Mutations in a minibinder against a Xylella fastidiosa phage antirepressor

The target was a phage antirepressor from Xylella fastidiosa: MTQLPAAVCFSGKSLSIIDRDGVPHLSARDLAHALGYADERSVLRIYNRHSEEFTYQMTLVVNLTTVTGDKPTRLFNPRGCHMVSMFARTSVAAAFRRWVLDVLEFMPSIRKTGGYSASHPPAVTLTEEEAFNLYALLRMVAGHLSRERIEPIEQALRLMHSPLTGAVSDLWREVGPRAKRMEDIAERCRNAFYRLR

The starting binder was an 86-residue, three-helix protein: SIEGMSPEELIEAIEEEFKEFKRLFRKFKSGKGPVSDAIRSAMKIAKMIYVFLTQHLLTSEKILRRFIRLTVEVLDEFIEFLEYIS

Structure prediction before any mutation:
Amino acid sequence: MTQLPAAVCFSGKSLSIIDRDGVPHLSARDLAHALGYADERSVLRIYNRHSEEFTYQMTLVVNLTTVTGDKPTRLFNPRGCHMVSMFARTSVAAAFRRWVLDVLEFMPSIRKTGGYSASHPPAVTLTEEEAFNLYALLRMVAGHLSRERIEPIEQALRLMHSPLTGAVSDLWREVGPRAKRMEDIAERCRNAFYRLR
Amino acid sequence: SIEGMSPEELIEAIEEEFKEFKRLFRKFKSGKGPVSDAIRSAMKIAKMIYVFLTQHLLTSEKILRRFIRLTVEVLDEFIEFLEYIS
């Protein structure tokens, strides 16, 4: 049985994946962390206010083992994560919604196809786990090395007259085109999987 | 742990894992190793790059420029790897 990775990264935050029948889930705490909330209560409040908009598959409660014992924990599948993020008013919510579609939603599609499509002969055939991990790598690198993430830092350094301003600018001049190229490869892989149906 | 490393230690860890990534990629290309080993190594490197960007970006200019040069090399190899398997 191909296993989902135990963790993925979004915007510099490590998020634990809870695998249920091949579908990746995030706990309310990790979802809150990803969305920029201090704890899970904001996520649970969103869910409670909008609970009729969640289908029975989007969310469930399970007992998870923690360092302090078993704890009832609300989990959200990718659609549930996306639904919560639509009501989130944090600055990262839009980026998180895109990441959910590109990464978490992609995981079940890989499983259904048994790998990525051969709309032309592939050089390498990947298992579902390999394809998922590769896509997660692409999105992690592209997301963390984006100009959107670092431009505010460069601006702050410039205002402080930091001697690092030139080096941070050179970071984007050198790394940015490469991150963009990796993002384009990720989009190509995603589009190929959409064509499988 | 990666989060407890100095910026110099982290750069050295990236350099070491990058050597391993290149070795795993060569083994994969020659049919002597699974692509999953190369992918796992690349994910370790990506996490270390992330930690540097979030914890050590405001380090000395010398260290930051060393990080930039290393990251360029890593990304060029990642692109070659991704194009090979796409």

The site was largely helical. Its hydrophobic surface included target Leu134, Leu137, Val141, Leu145, Val175 and Met182, bordered by the charges of Glu130, Asp170, Arg178 and Arg181. The binder met it mainly with helices 2 and 3.

Nothing was measured in a laboratory: the structures were computed, and every outcome was judged from them. Each mutant was made from the best binder so far, called the template, and compared with it.

1. The first mutant changed leucine 64 to valine and isoleucine 79 to asparagine, both in helix 3. Leu64 had touched target Ala167, while Ile79 lay against target Arg178, Arg181 and Met182. The mutant was predicted to bind more weakly and was set aside. Both new residues kept those neighbors, and Asn79 added hydrogen bonding to the target backbone and a contact with Ile185. Burying a polar amide may have cost more than it returned, although the smaller Val64 could also have contributed.

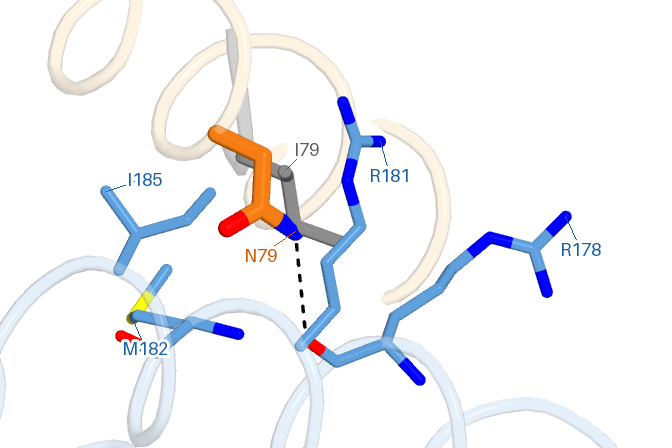
Isoleucine 79 to asparagine, with the old side chain gray, the new one orange, and target Arg178, Arg181, Met182 and Ile185 blue. Dashes in these pictures mark polar contacts in a single prediction; a bond that most other predictions lack is treated as absent in the text.

2. In helix 2, tyrosine 50 to histidine replaced a ring that rested on target His144. Predicted affinity was about the same, and the template stayed. His50 kept the contact and added a hydrogen bond to His144, which perhaps only replaced one to water.

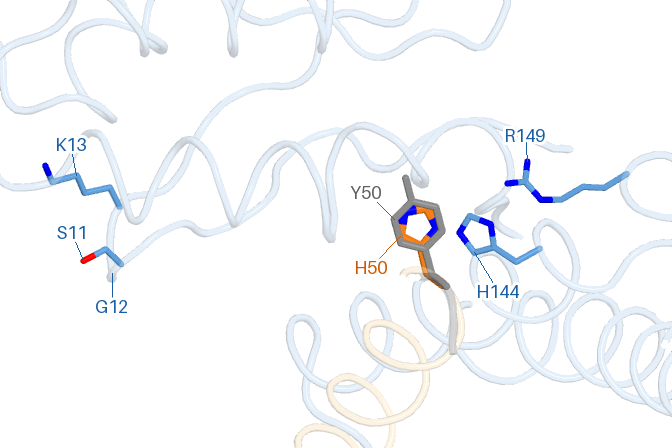
Tyrosine 50 to histidine, with target residues including His144 and Arg149.

3. Isoleucine 49 to valine, in helix 2, came with phenylalanine 78 to methionine, in helix 3. Ile49 had contacted target Leu145, and Phe78 target Val141 and Met182. The pair was expected to enhance affinity greatly, and this mutant became the template. Val49 only grazed target Val141, Met78 kept Met182, and the binder shifted position. Binder Arg40 gained a salt bridge to target Glu130 and binder Met43 reached target Leu134, while a few other contacts disappeared. Less bulky side chains may have let the helices settle better, but neither mutation was tested alone.

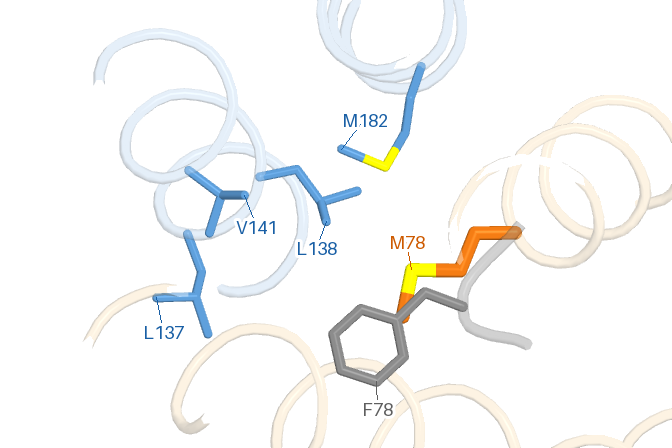
Phenylalanine 78 to methionine, with target Leu137, Leu138, Val141 and Met182.

4. Near the end of helix 3 came leucine 82 to tyrosine and isoleucine 85 to methionine. Leu82 had nestled against target Met182, Ile185 and Ala186, and Ile85 had brushed target Cys189. Predicted to bind far more weakly, the mutant was dropped. Tyr82 spread to target Leu134, Leu138 and Cys189, while Met85 had no lasting partner. The large, polar-tipped ring may have fitted this hydrophobic patch poorly despite its reach, though its effect could not be separated from that of Met85.

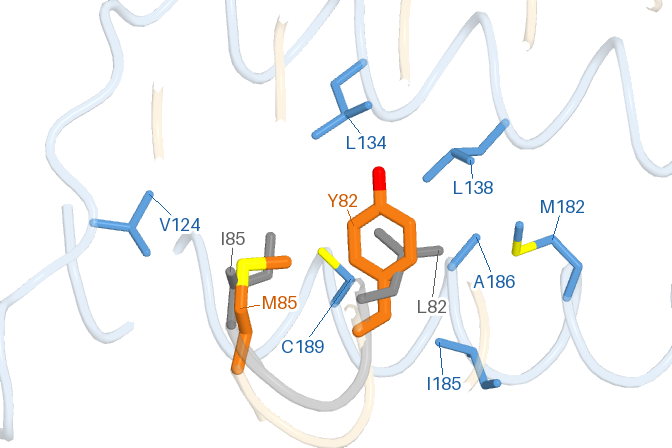
Leucine 82 to tyrosine and isoleucine 85 to methionine, with target residues including Leu134, Leu138, Met182, Ile185 and Cys189.

5. Leucine 75 to phenylalanine altered the middle of helix 3, where Leu75 met target Arg178, Ala179 and Met182. This mutant was predicted to bind more tightly and became the template. Phe75 held those partners and extended to target Val141 and Val175, while binder Leu53 picked up target Leu171. The ring probably filled hydrophobic space that leucine had left open.

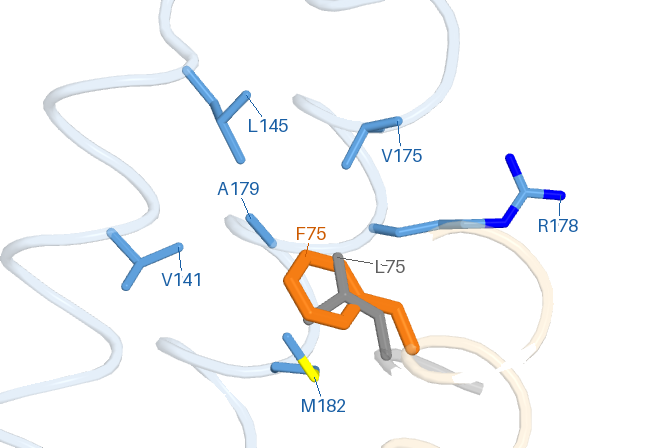
Leucine 75 to phenylalanine, with target Val141, Leu145, Val175, Arg178, Ala179 and Met182.

6. Serine 30 to lysine, in helix 1, was paired with alanine 42 to methionine, in helix 2. Ser30 had no consistent target contact, and Ala42 only skimmed target Leu134. Expected affinity hardly moved, so neither was kept. Lys30 found no partner. Met42 settled against Leu134, but binder Ile39 lost target Glu130, so gains and losses may have balanced.

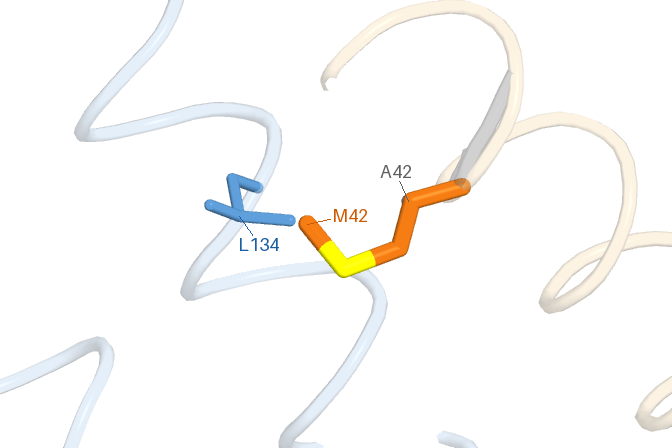
Alanine 42 to methionine beside target Leu134, with the old binder laid onto the new pose.

7. Alanine 38 to proline changed a helix 2 residue that did not regularly meet the target. Binding was predicted to be similar, and the template stood. Pro38 likewise stayed off the interface. Proline often disrupts helices, but may have been tolerated because it lay near the start of this one.

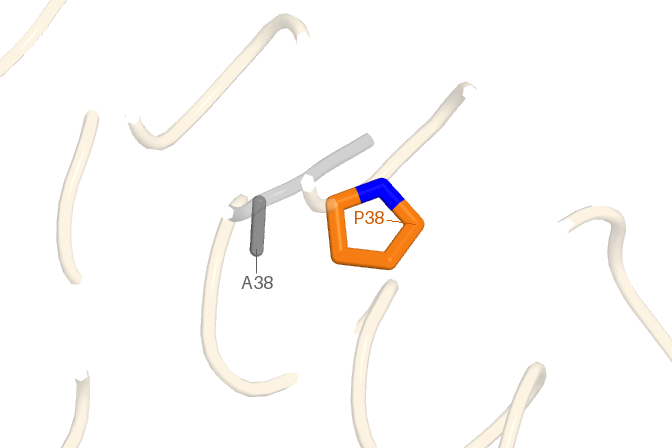
Alanine 38 to proline, with no target residue close enough to be drawn.

8. Glutamate 83 to aspartate shortened a helix 3 side chain that formed a salt bridge with target Arg181 and touched Ile185. The mutation was neutral for predicted affinity and was not retained. Asp83 preserved the salt bridge but lost Ile185, suggesting that this contact counted for little.

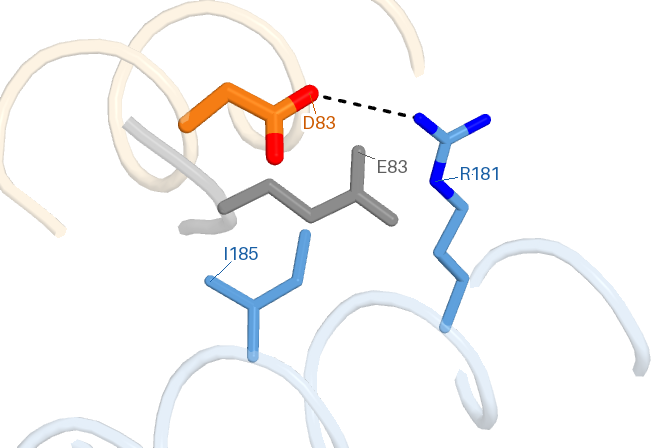
Glutamate 83 to aspartate, with target Arg181 and Ile185.

9. Isoleucine 39 to glutamate put an acid in helix 2, where Ile39 had leaned on target Glu130. No real change in affinity was expected, and the template remained. Glu39 lay against target Leu134 instead, possibly avoiding repulsion between the two acids.

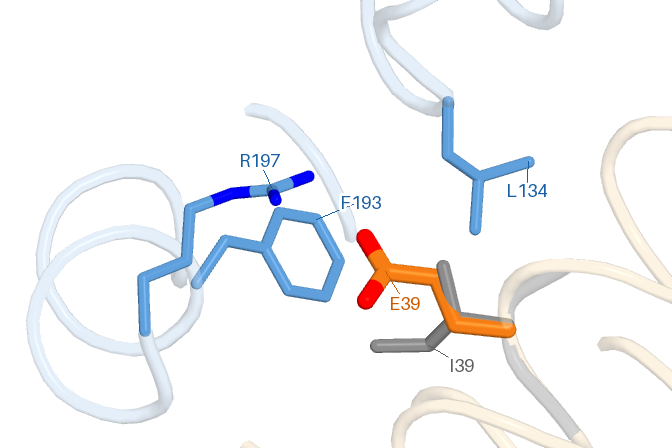
Isoleucine 39 to glutamate with target Leu134, Phe193 and Arg197, the old binder overlaid on the new pose.

10. Glutamate 83 to glutamine removed the charge from the residue that paired with target Arg181 and contacted Ile185. The mutant was predicted to bind about as tightly as the template and did not replace it. Gln83 kept Ile185 but lost the salt bridge. Together with the aspartate mutant, this suggested that neither interaction was essential on its own.

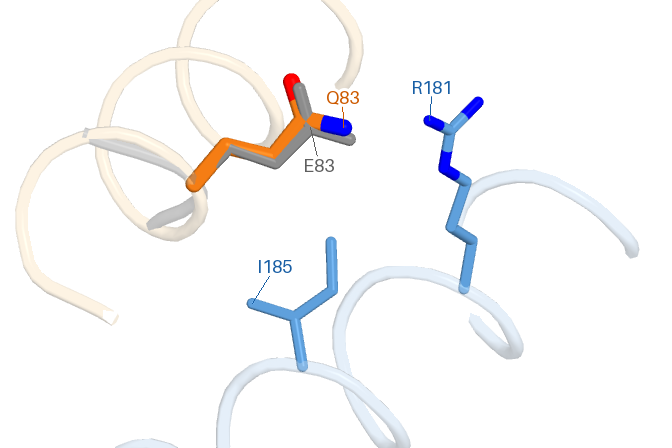
Glutamate 83 to glutamine with target Arg181 and Ile185, the old binder overlaid on the new pose.

11. Lysine 47 to tyrosine, in helix 2, accompanied glutamate 61 to aspartate, in helix 3. Lys47 had made glancing contact with target Leu137, as had Glu61 with target Pro163, Leu164 and Ala167. Computed affinity stayed level, and neither mutation went forward. Tyr47 rested on target Val8 and Leu137 and hydrogen-bonded to the backbone of Ala7, while Asp61 behaved like Glu61. The added contacts did not explain the flat result.

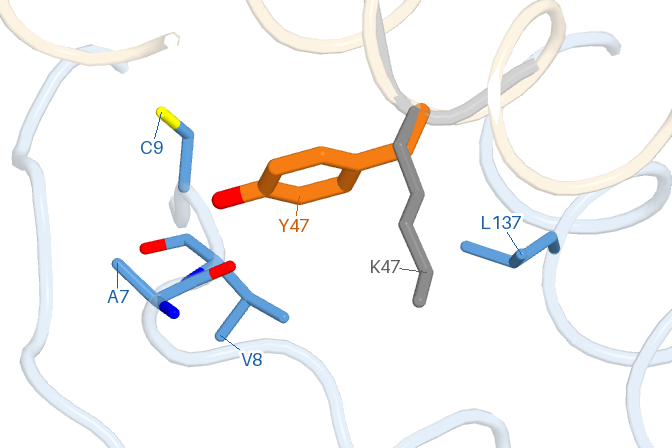
Lysine 47 to tyrosine with target Ala7, Val8, Cys9 and Leu137, the old binder overlaid on the new pose.

12. Lysine 47 to glutamine changed that same light contact with target Leu137. This left predicted binding much as it was, and the template was kept. Gln47 engaged Leu137 more fully, but binder Leu53 and Thr71 lost target Leu171 and Val175, respectively. Position 47 appeared to accept charged, aromatic and neutral polar side chains alike.

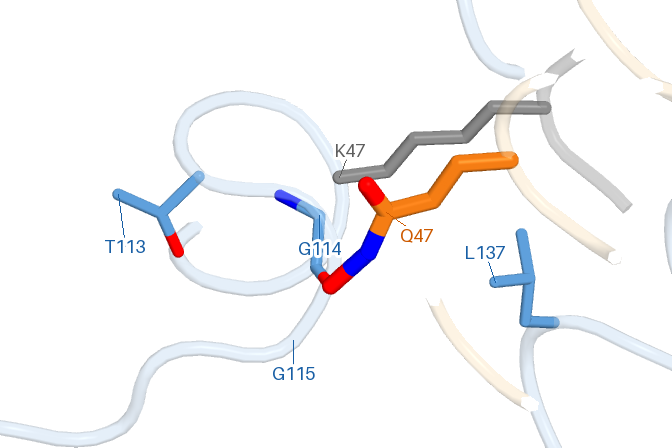
Lysine 47 to glutamine, with target Thr113, Gly114, Gly115 and Leu137.

13. Glutamate 61 to threonine and leucine 82 to lysine altered opposite ends of helix 3. Glu61 had grazed target Pro163, Leu164 and Ala167, and Leu82 had sat against target Met182 and Ile185. Together they were expected to reduce affinity sharply, and both were discarded. Thr61 hydrogen-bonded to the backbone of Pro163. Lys82 met target Tyr135, Ile185 and Cys189, but both it and binder Met78 lost Met182. A charge on this hydrophobic patch was a plausible cause, although position 82 again had not been changed alone.

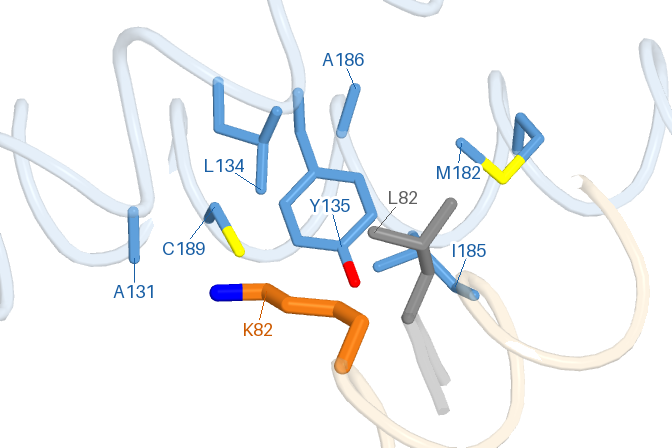
Leucine 82 to lysine, with target residues including Tyr135, Met182, Ile185 and Cys189.

14. Valine 35 to serine and glutamine 55 to lysine both lay in helix 2. Val35 had just reached target Thr127, and Gln55 had no regular partner. The predicted effect on affinity was negligible, so the template carried on. Neither new residue held a target contact, consistent with both positions being peripheral.

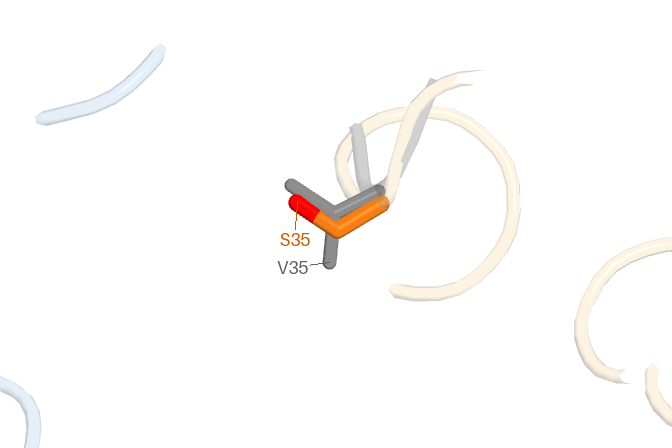
Valine 35 to serine, with the old binder overlaid on the new pose and no target residue near enough to draw.

15. Tyrosine 50 to isoleucine removed a ring that by now covered target Met140, Val141 and His144. The mutant was expected to bind comparably and was not adopted. Ile50 kept Met140 and Val141 but gave up His144. As with histidine on the earlier template, the result suggested that this position did not specifically need tyrosine.

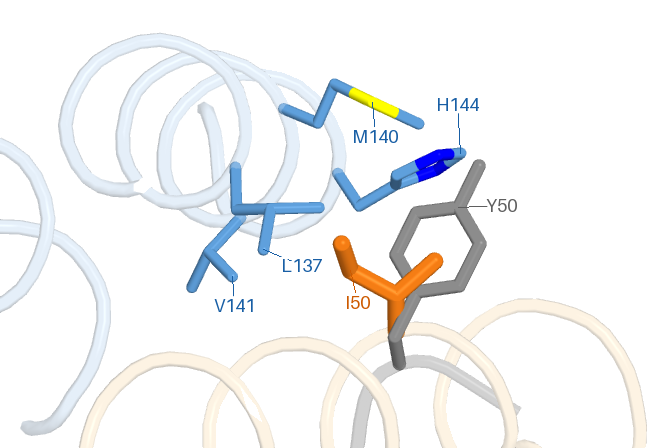
Tyrosine 50 to isoleucine, with target Leu137, Met140, Val141 and His144.

The best design was mutant 5, which carried isoleucine 49 to valine, leucine 75 to phenylalanine and phenylalanine 78 to methionine. It had a confidently modelled interface and was predicted to bind far more tightly than the start.

Its sequence was: SIEGMSPEELIEAIEEEFKEFKRLFRKFKSGKGPVSDAIRSAMKIAKMVYVFLTQHLLTSEKILRRFIRLTVEVFDEMIEFLEYIS

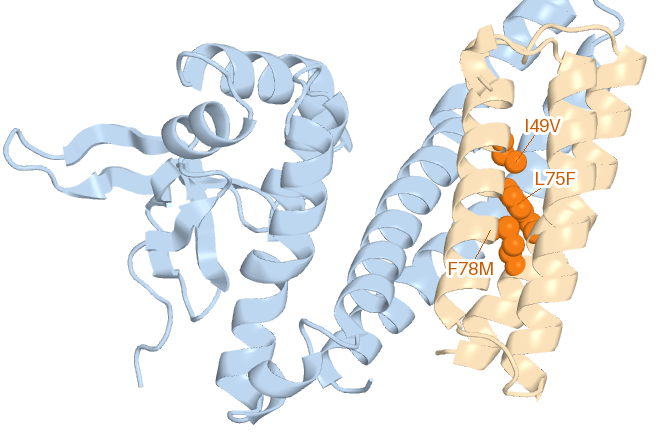
The final complex, with the target pale blue, the binder pale orange, and side chains that differ from the start as orange spheres.

Against this target, the predictions favored a hydrophobic face along binder helix 3. Phe75 reached target Val141 and Val175, while binder Met78, Ile79 and Leu82 gathered around target Met182. Further along, binder Leu64, Phe67 and Ile68 covered the target stretch from Ala167 to Leu171, and helix 2 added nonpolar support through Met43, Ala46 and Leu53. Binder Arg40, Arg65 and Asp76 paired with target Glu130, Asp170 and Arg178, respectively, though these salt bridges went untested.

The placement of bulk seemed to matter: the predictions preferred an aromatic ring at binder position 75, but the slimmer pairing of valine and methionine at 49 and 78. They argued against asparagine at 79 and tyrosine or lysine at 82, with the caution that each came with a second mutation. Positions 39, 47, 50 and 83 were tolerant, and extra contacts or hydrogen bonds at the margins brought no predicted gain in affinity.